Client: The site on small ribosomal subunit protein bS6 mixes exposed aliphatic and aromatic side chains with charged ones. How can a nanobody cover the greasy parts and still satisfy their polar neighbours?

The target: MNKYELTVILEGKATAAKKKSVLETLEKSIKLLEGKIEKTEDWGVKELFHEIRKVKEGLYLHMPFELLAKSIKPLEIKLKAEENILRYLIVRTEAQK

The starting binder: QLQLVESGGGLVQPGGSLRLSCEASGSTIGIYLMAWYRQAPGKQRELVAWIYDDGITDYADSVKGRFTISRDNAKNTVYLQMNSLRPEDTAIYYCAAENLYRPPFEYHWGKGTPVTVSS

Co-folded model of the target and the binder:
């Protein structure tokens, strides 16, 4: 089990229902891959320095989690399939210097 | 601190080509959104091209089909290939980097490299 951080960006005008749907999908996906979510953080709406697909504000969600390294690719496939996610980034928090 | 240094600017005839380089130091650019901006004399700075951490690119309408942005993360460098140059492309070109995903959501600028397109 490695430690990671996931940041996802939704449109800034995402409804509470859309946010909940995305969070549920992420939680289910990580649990199905036998991972563990450490925390879910809502970093709020941030103005983007440039537009992403004509969206000027992004809603930032941040999730520290644990997962087997082999399960990262399957997780990314699910993230890329989620139409409500504008962009995402996964980084390993215990990566070597 | 992330530092950006542009190079490759100069004087070129209309229809010519130039390749700008932006070398980064102090941090790796792998997670950064990288961009080129330009500022012509007496005008506001405008976004020209940008490239995401995963390699997806986009361009201002005025340069589509003529300019190509690219990145080489192993060399910590971003490029702007400028073809079919026009006098209207004359400007100081700036490299910029944005940490799109993580606090502090800071923006870094280079010092600029001048490009002059004239007959």
């Amino acid at each position: 089990m490695n430690k990671y951080e996931l940041t996802v960006i939704l449109e800034g005008k995402a409804t509470a229902a859309k946010k909940k749907s995305v969070l549920e999908t992420l939680e289910k996906s990580i649990k199905l891959l036998e991972g563990k979510i450490e925390k879910t953080e809502d970093w709020g709406v941030k103005e983007l320095f440039h537009e992403i697909r004509k969206v000027k504000e992004g809603l930032y969600l941040h999730m520290p989690f644990e997962l087997l390294a082999k399960s990262i690719k399957p997780l990314e496939i699910k993230l890329k399939a989620e139409e409500n996610i504008l962009r995402y980034l996964i980084v390993r928090t215990e990566a070597q210097k | 601190q992330l530092q950006l240094v542009e190079s490759g600017g100069g004087l070129v005839q209309p229809g010519g080509s130039l390749r700008l380089s932006c070398e980064a130091s102090g941090s790796t650019i792998g997670i950064y959104l990288m961009a080129w901006y330009r500022q012509a004399p007496g005008k506001q700075r405008e976004l020209v091209a940008w490239i995401y951490d995963d390699g997806i690119t986009d361009y201002a309408d005025s340069v589509k089909g003529r300019f190509t942005i690219s990145r080489d993360n192993a060399k910590n460098t971003v490029y702007l290939q400028m073809n079919s140059l026009r006098p209207e492309d004359t400007a100081i070109y700036y490299c910029a980097a944005e940490n799109l995903y993580r606090p502090p959501f800071e923006y870094h600028w280079g010092k600029g490299t001048p490009v002059t397109v004239s007959s």

Consultant: Take the binder's changes in turn, comparing each mutant with the baseline, the best design so far. Structures and binding effects alike come from computation, not experiment. Numbering runs sequentially along each chain, not by an antibody scheme.

Client: Does Y52L+P103G make the binder less effective?

Consultant: Yes, far less, by prediction. Binder Tyr52 hydrogen-bonds to target His50 and lies against Ile52 and Arg87, while binder Pro103 rests on target Trp43. The mutant has no reliable pose, and this pair alone cannot apportion blame.

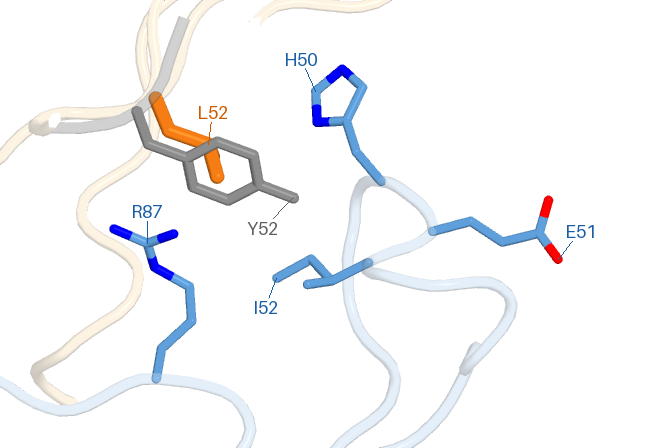
Y52L near target His50, Glu51, Ile52 and Arg87, with the old side chain gray, the new orange and the target's residues blue. Throughout, dashed lines are the polar contacts of just the one model drawn; the text counts only contacts that most of the models share.

Client: What does E98S do to binding?

Consultant: It weakens predicted binding. Binder Glu98 touches target Phe49 and hydrogen-bonds to His50. Serine may be too short to replace it, though the mutant's placement is uncertain.

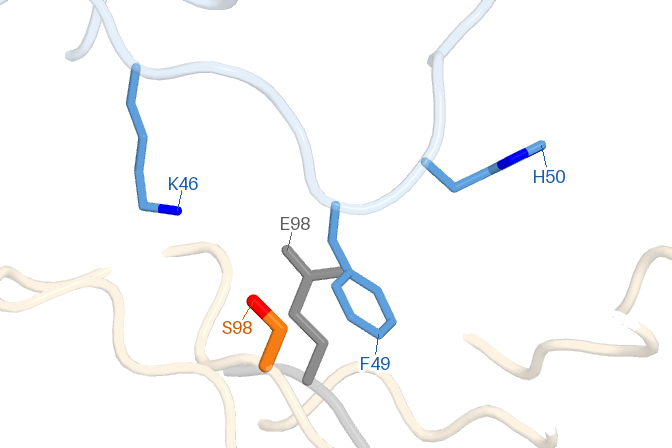
E98S beside target Lys46, Phe49 and His50.

Client: Is binding worse or better with D53L+L100M?

Consultant: Worse, the model suggests, with no dependable pose. Binder Asp53 gives up the charge that pairs with target Arg87, and binder Leu100, nestled against target Ile9 and Ile52, becomes more flexible. Either could hurt.

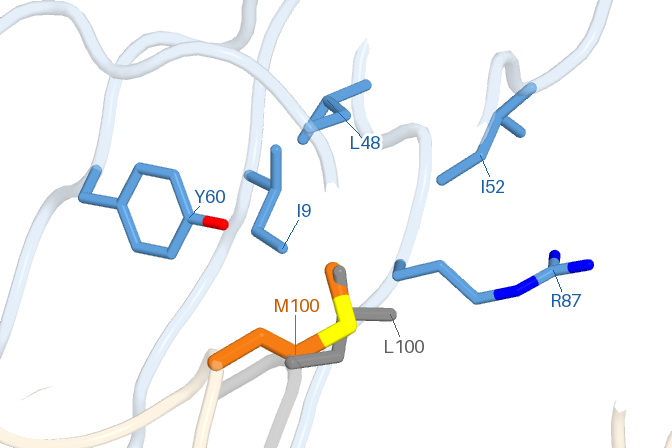
L100M among target Ile9, Leu48, Ile52, Tyr60 and Arg87.

Client: Is Y101W a better binder than the baseline?

Consultant: No, it is predicted to be poorer. Binder Tyr101 fits against target Ile9, Arg87, Tyr88 and Leu89 and hydrogen-bonds to that arginine. The larger indole may not fit, but no trustworthy pose confirms this.

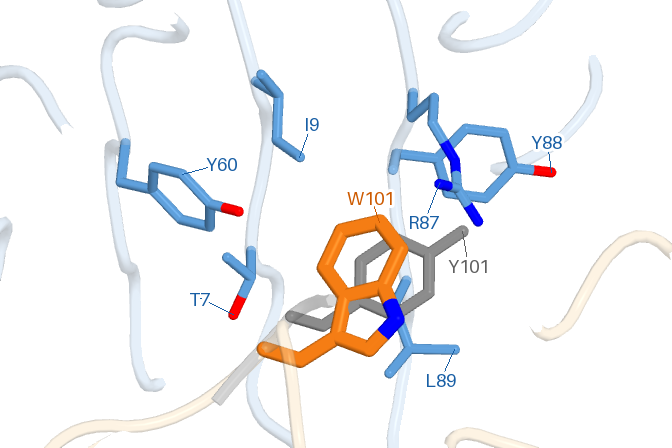
Y101W with target Ile9, Arg87, Tyr88 and Leu89.

Client: Does I56Q make the binder less effective?

Consultant: No, about equally effective in the model. Either side chain only grazes target Arg87, so polarity probably matters little here. The baseline keeps isoleucine.

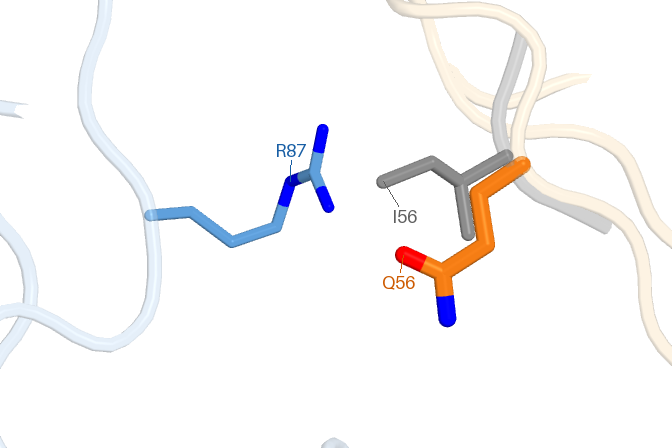
I56Q near target Arg87.

Client: What does D54E do to binding?

Consultant: It greatly weakens predicted binding. Binder Asp54 forms a salt bridge with target Arg87. Glutamate keeps the charge but adds a methylene, so reach may matter, although the mutant cannot be placed reliably.

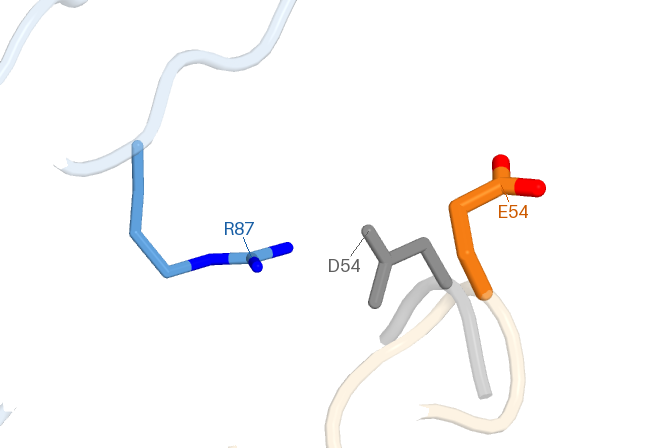
D54E, laid onto the earlier design's pose, beside target Arg87.

Client: Does binding get worse or better with P103F?

Consultant: Worse, by prediction, and the pose is unclear. Phenylalanine could in principle stack on target Trp43, as binder Pro103 rests there, but it lacks the backbone restraint that may shape this CDR3 loop.

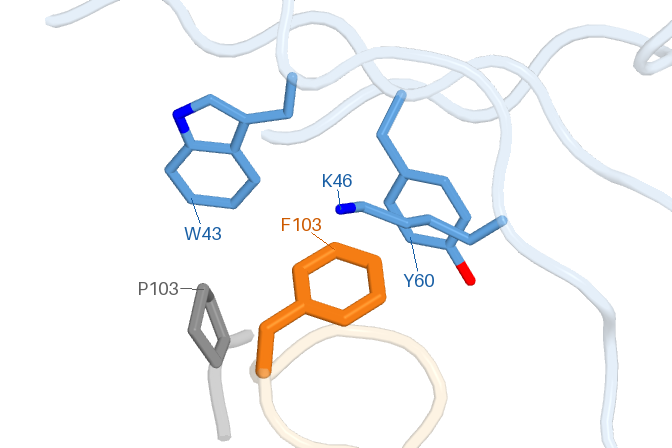
P103F near target Trp43, Lys46 and Tyr60.

Client: Does E98H+Y107G bind better than the baseline?

Consultant: No, they are modelled as on par, so neither change stays. Binder His98 keeps contact with target Phe49 without the hydrogen bond to His50, and binder Gly107 leaves Phe49. Packing shifts elsewhere, perhaps compensating: binder Leu100 trades target Ile9 for Phe49, and binder Pro103 gains target Lys46 and Tyr60.

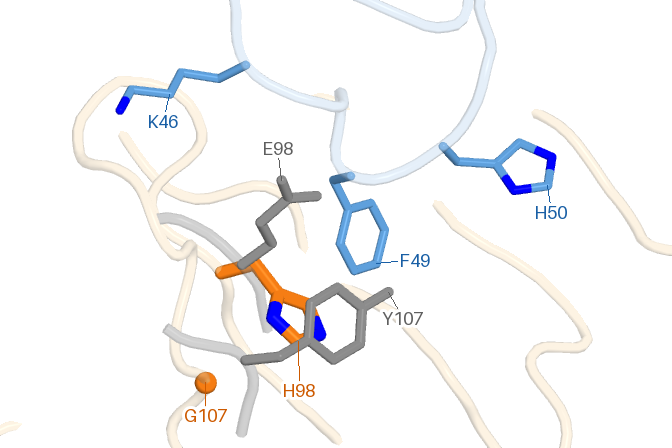
E98H+Y107G beside target Lys46, Phe49 and His50.

Client: Does P103G alone make the binder less effective?

Consultant: Yes, far less in the prediction, with no settled pose. Glycine removes the ring that meets target Trp43 and probably loosens the loop. This change could suffice to explain the Y52L+P103G result.

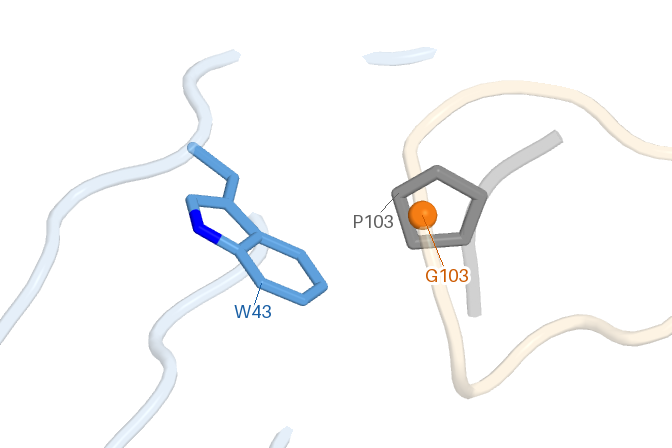
P103G next to target Trp43.

Client: What does Y101F+P103V do to binding?

Consultant: It sharply weakens computed binding. Binder Tyr101 loses its hydroxyl, a possible source of its hydrogen bond to target Arg87, and the proline against target Trp43 goes too. No reliable pose emerges, and the effects cannot be separated.

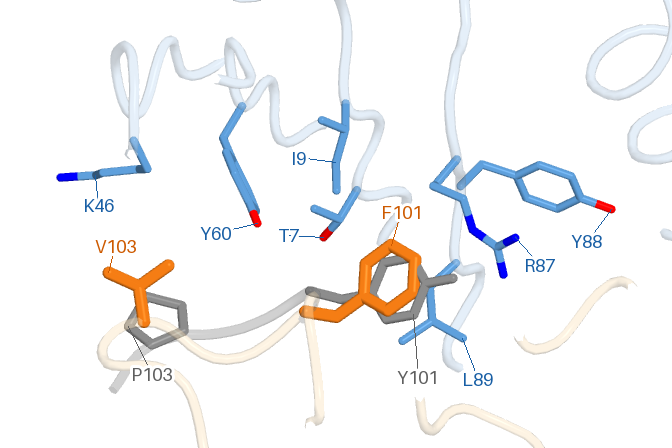
Y101F+P103V among target Ile9, Lys46, Tyr60, Arg87 and Leu89.

Client: Is binding worse or better with N99L?

Consultant: Better, by prediction, and this becomes the baseline. Neither asparagine nor leucine holds a steady contact with the target, though binder Trp109 now reaches target Phe49. An indirect effect on the loop is plausible, but the contacts do not settle it.

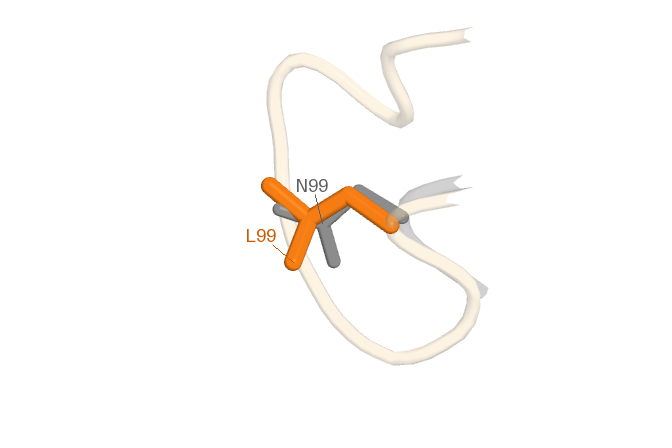
N99L, with no target residue close enough to draw.

Client: Is Y52L+Y107Q a better binder than this baseline?

Consultant: Yes, it is predicted to be far better, and both changes carry forward. Binder Leu52 keeps tyrosine's contact with target Arg87 but not with target Ile52. Binder Gln107 still lies against target Phe49, which binder Trp109 leaves. Binder Glu98 gains packing and a hydrogen bond with target His50, both missing in the N99L baseline. The smaller side chains may let it settle there, but neither earns the credit alone.

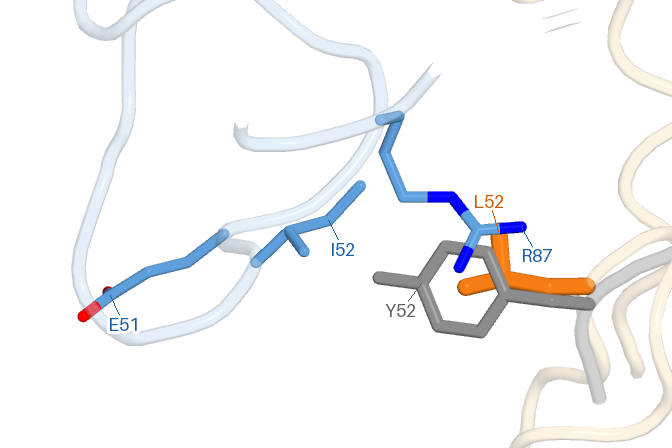
Y52L near target Glu51, Ile52 and Arg87.

Client: Does W50Y make the binder less effective?

Consultant: No, about equally effective, as computed. Both rings lean on target His50. Tyrosine adds a hydrogen bond to the backbone of target Glu51, perhaps merely replacing one to water. Binder Trp50 stays.

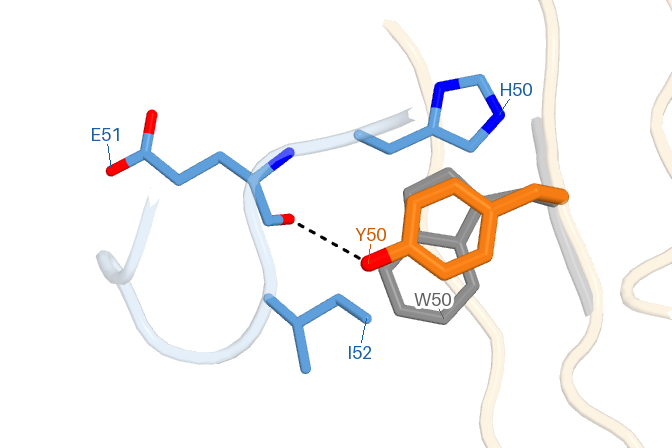
W50Y beside target His50, Glu51 and Ile52.

Client: What does D54Q do to binding?

Consultant: It greatly weakens predicted binding and leaves the pose uncertain. A neutral amide cannot form the salt bridge to target Arg87. Since glutamate also fares badly, aspartate's short reach and charge probably work together.

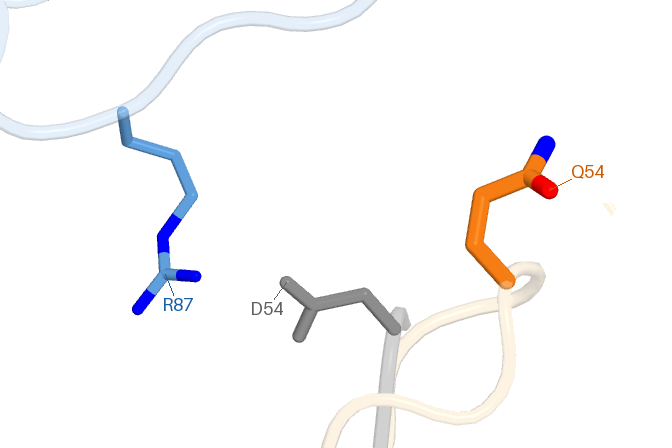
D54Q next to target Arg87.

Client: Does binding get worse or better with I31V+L100W?

Consultant: Much worse, the model says. Binder Val31 only brushes target Leu89, where isoleucine sits snugly. Binder Trp100 spreads over target Ile9, Phe49, Arg87 and Leu89, while that arginine loses its salt bridge to binder Asp54 and its hydrogen bond to binder Tyr101. The indole may crowd out these polar partners, though its effect is not isolated.

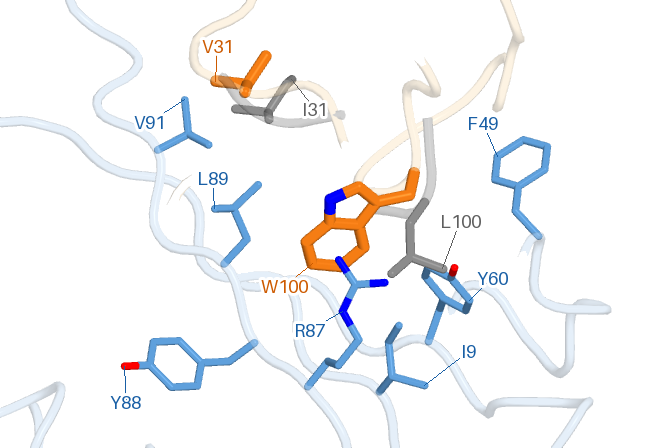
I31V+L100W among target Ile9, Phe49, Arg87, Leu89 and Val91.

Client: Is L99D a better binder than the baseline?

Consultant: Yes, it is predicted to be better, and it becomes the baseline. Like leucine, binder Asp99 only skims target Phe49. Elsewhere, binder Leu52 and Leu100 gain contact with target Ile52, and binder Arg102 with target Leu89. Successive gains from such unlike residues suggest an effect on loop posture.

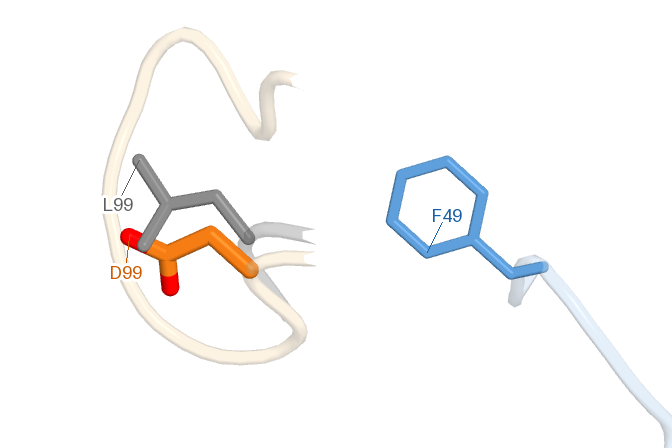
L99D near target Phe49.

Client: Does F105Y make the binder less effective?

Consultant: No, predicted binding holds steady. Either ring covers target Lys46, Phe49 and Tyr60, and the hydroxyl finds no evident partner. Binder Phe105 stays.

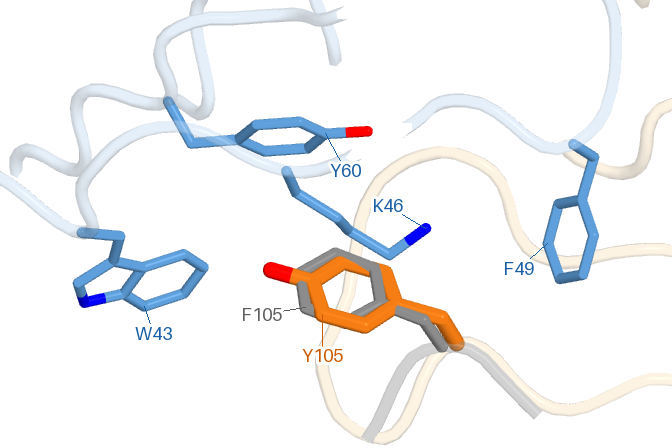
F105Y among target Trp43, Lys46, Phe49 and Tyr60.

Client: What does D54Y do to binding?

Consultant: It weakens modelled binding. Tyrosine lies against target Arg87, but that packing apparently does not repay the lost salt bridge.

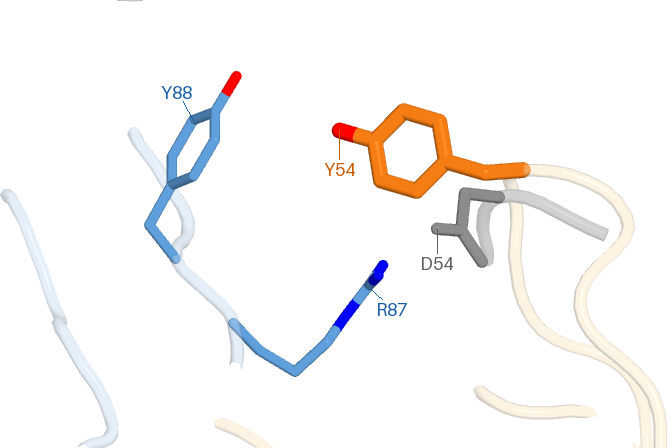
D54Y beside target Arg87 and Tyr88.

Client: Is binding worse or better with E98S+D99S?

Consultant: Worse, by prediction. Binder Ser98 keeps target Phe49 but loses His50, which binder Tyr37 now touches. Binder Ser99 still only grazes target Phe49, and binder Trp50 leaves target Ile52. The earlier E98S result points to position 98, without clearing D99S.

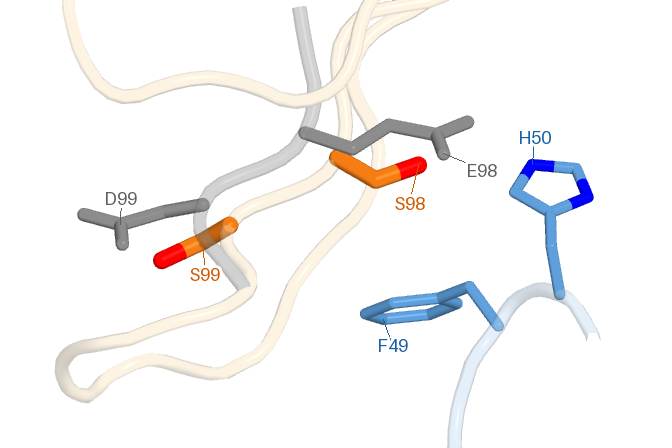
E98S+D99S near target Phe49 and His50.

Client: Which design comes out best overall?

Consultant: The one carrying Y52L+N99D+Y107Q relative to the start. It is predicted to bind far better, with a confidently modelled interface.

Its sequence: QLQLVESGGGLVQPGGSLRLSCEASGSTIGIYLMAWYRQAPGKQRELVAWILDDGITDYADSVKGRFTISRDNAKNTVYLQMNSLRPEDTAIYYCAAEDLYRPPFEQHWGKGTPVTVSS

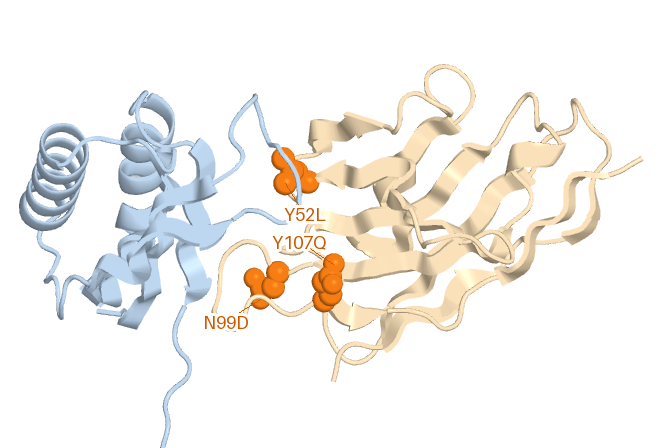
The final complex, with the target pale blue, the binder pale orange and side chains that differ from the start as orange spheres.

Client: So what does this target want from a binder?

Consultant: The predictions favor short acids facing target Arg87, surrounded by closely fitted hydrophobic packing. Binder Asp53 and Asp54 supply the salt bridges. The evidence is clearest for Asp54, where longer or neutral replacements all lose. Binder Tyr101 hydrogen-bonds to the same arginine while covering target Ile9 and Leu89, and binder Leu100 spans target Ile9 and Ile52.

On the aromatic side, they favor the binder's rigid Pro103 against target Trp43, a ring at binder position 105 over target Lys46, Phe49 and Tyr60, and a ring at binder position 50 against target His50. Binder Glu98 is long enough to hydrogen-bond to that histidine, although histidine at 98 is tolerated alongside Y107G. Binder Leu52 and Gln107 are favored as a pair, and Asp99 seems to help indirectly.

The predictions argue against replacing binder Asp54 or Pro103, shortening Glu98 to serine, or putting tryptophan at 101 and probably 100. Extra packing looks like a poor trade when it costs target Arg87 its polar partners.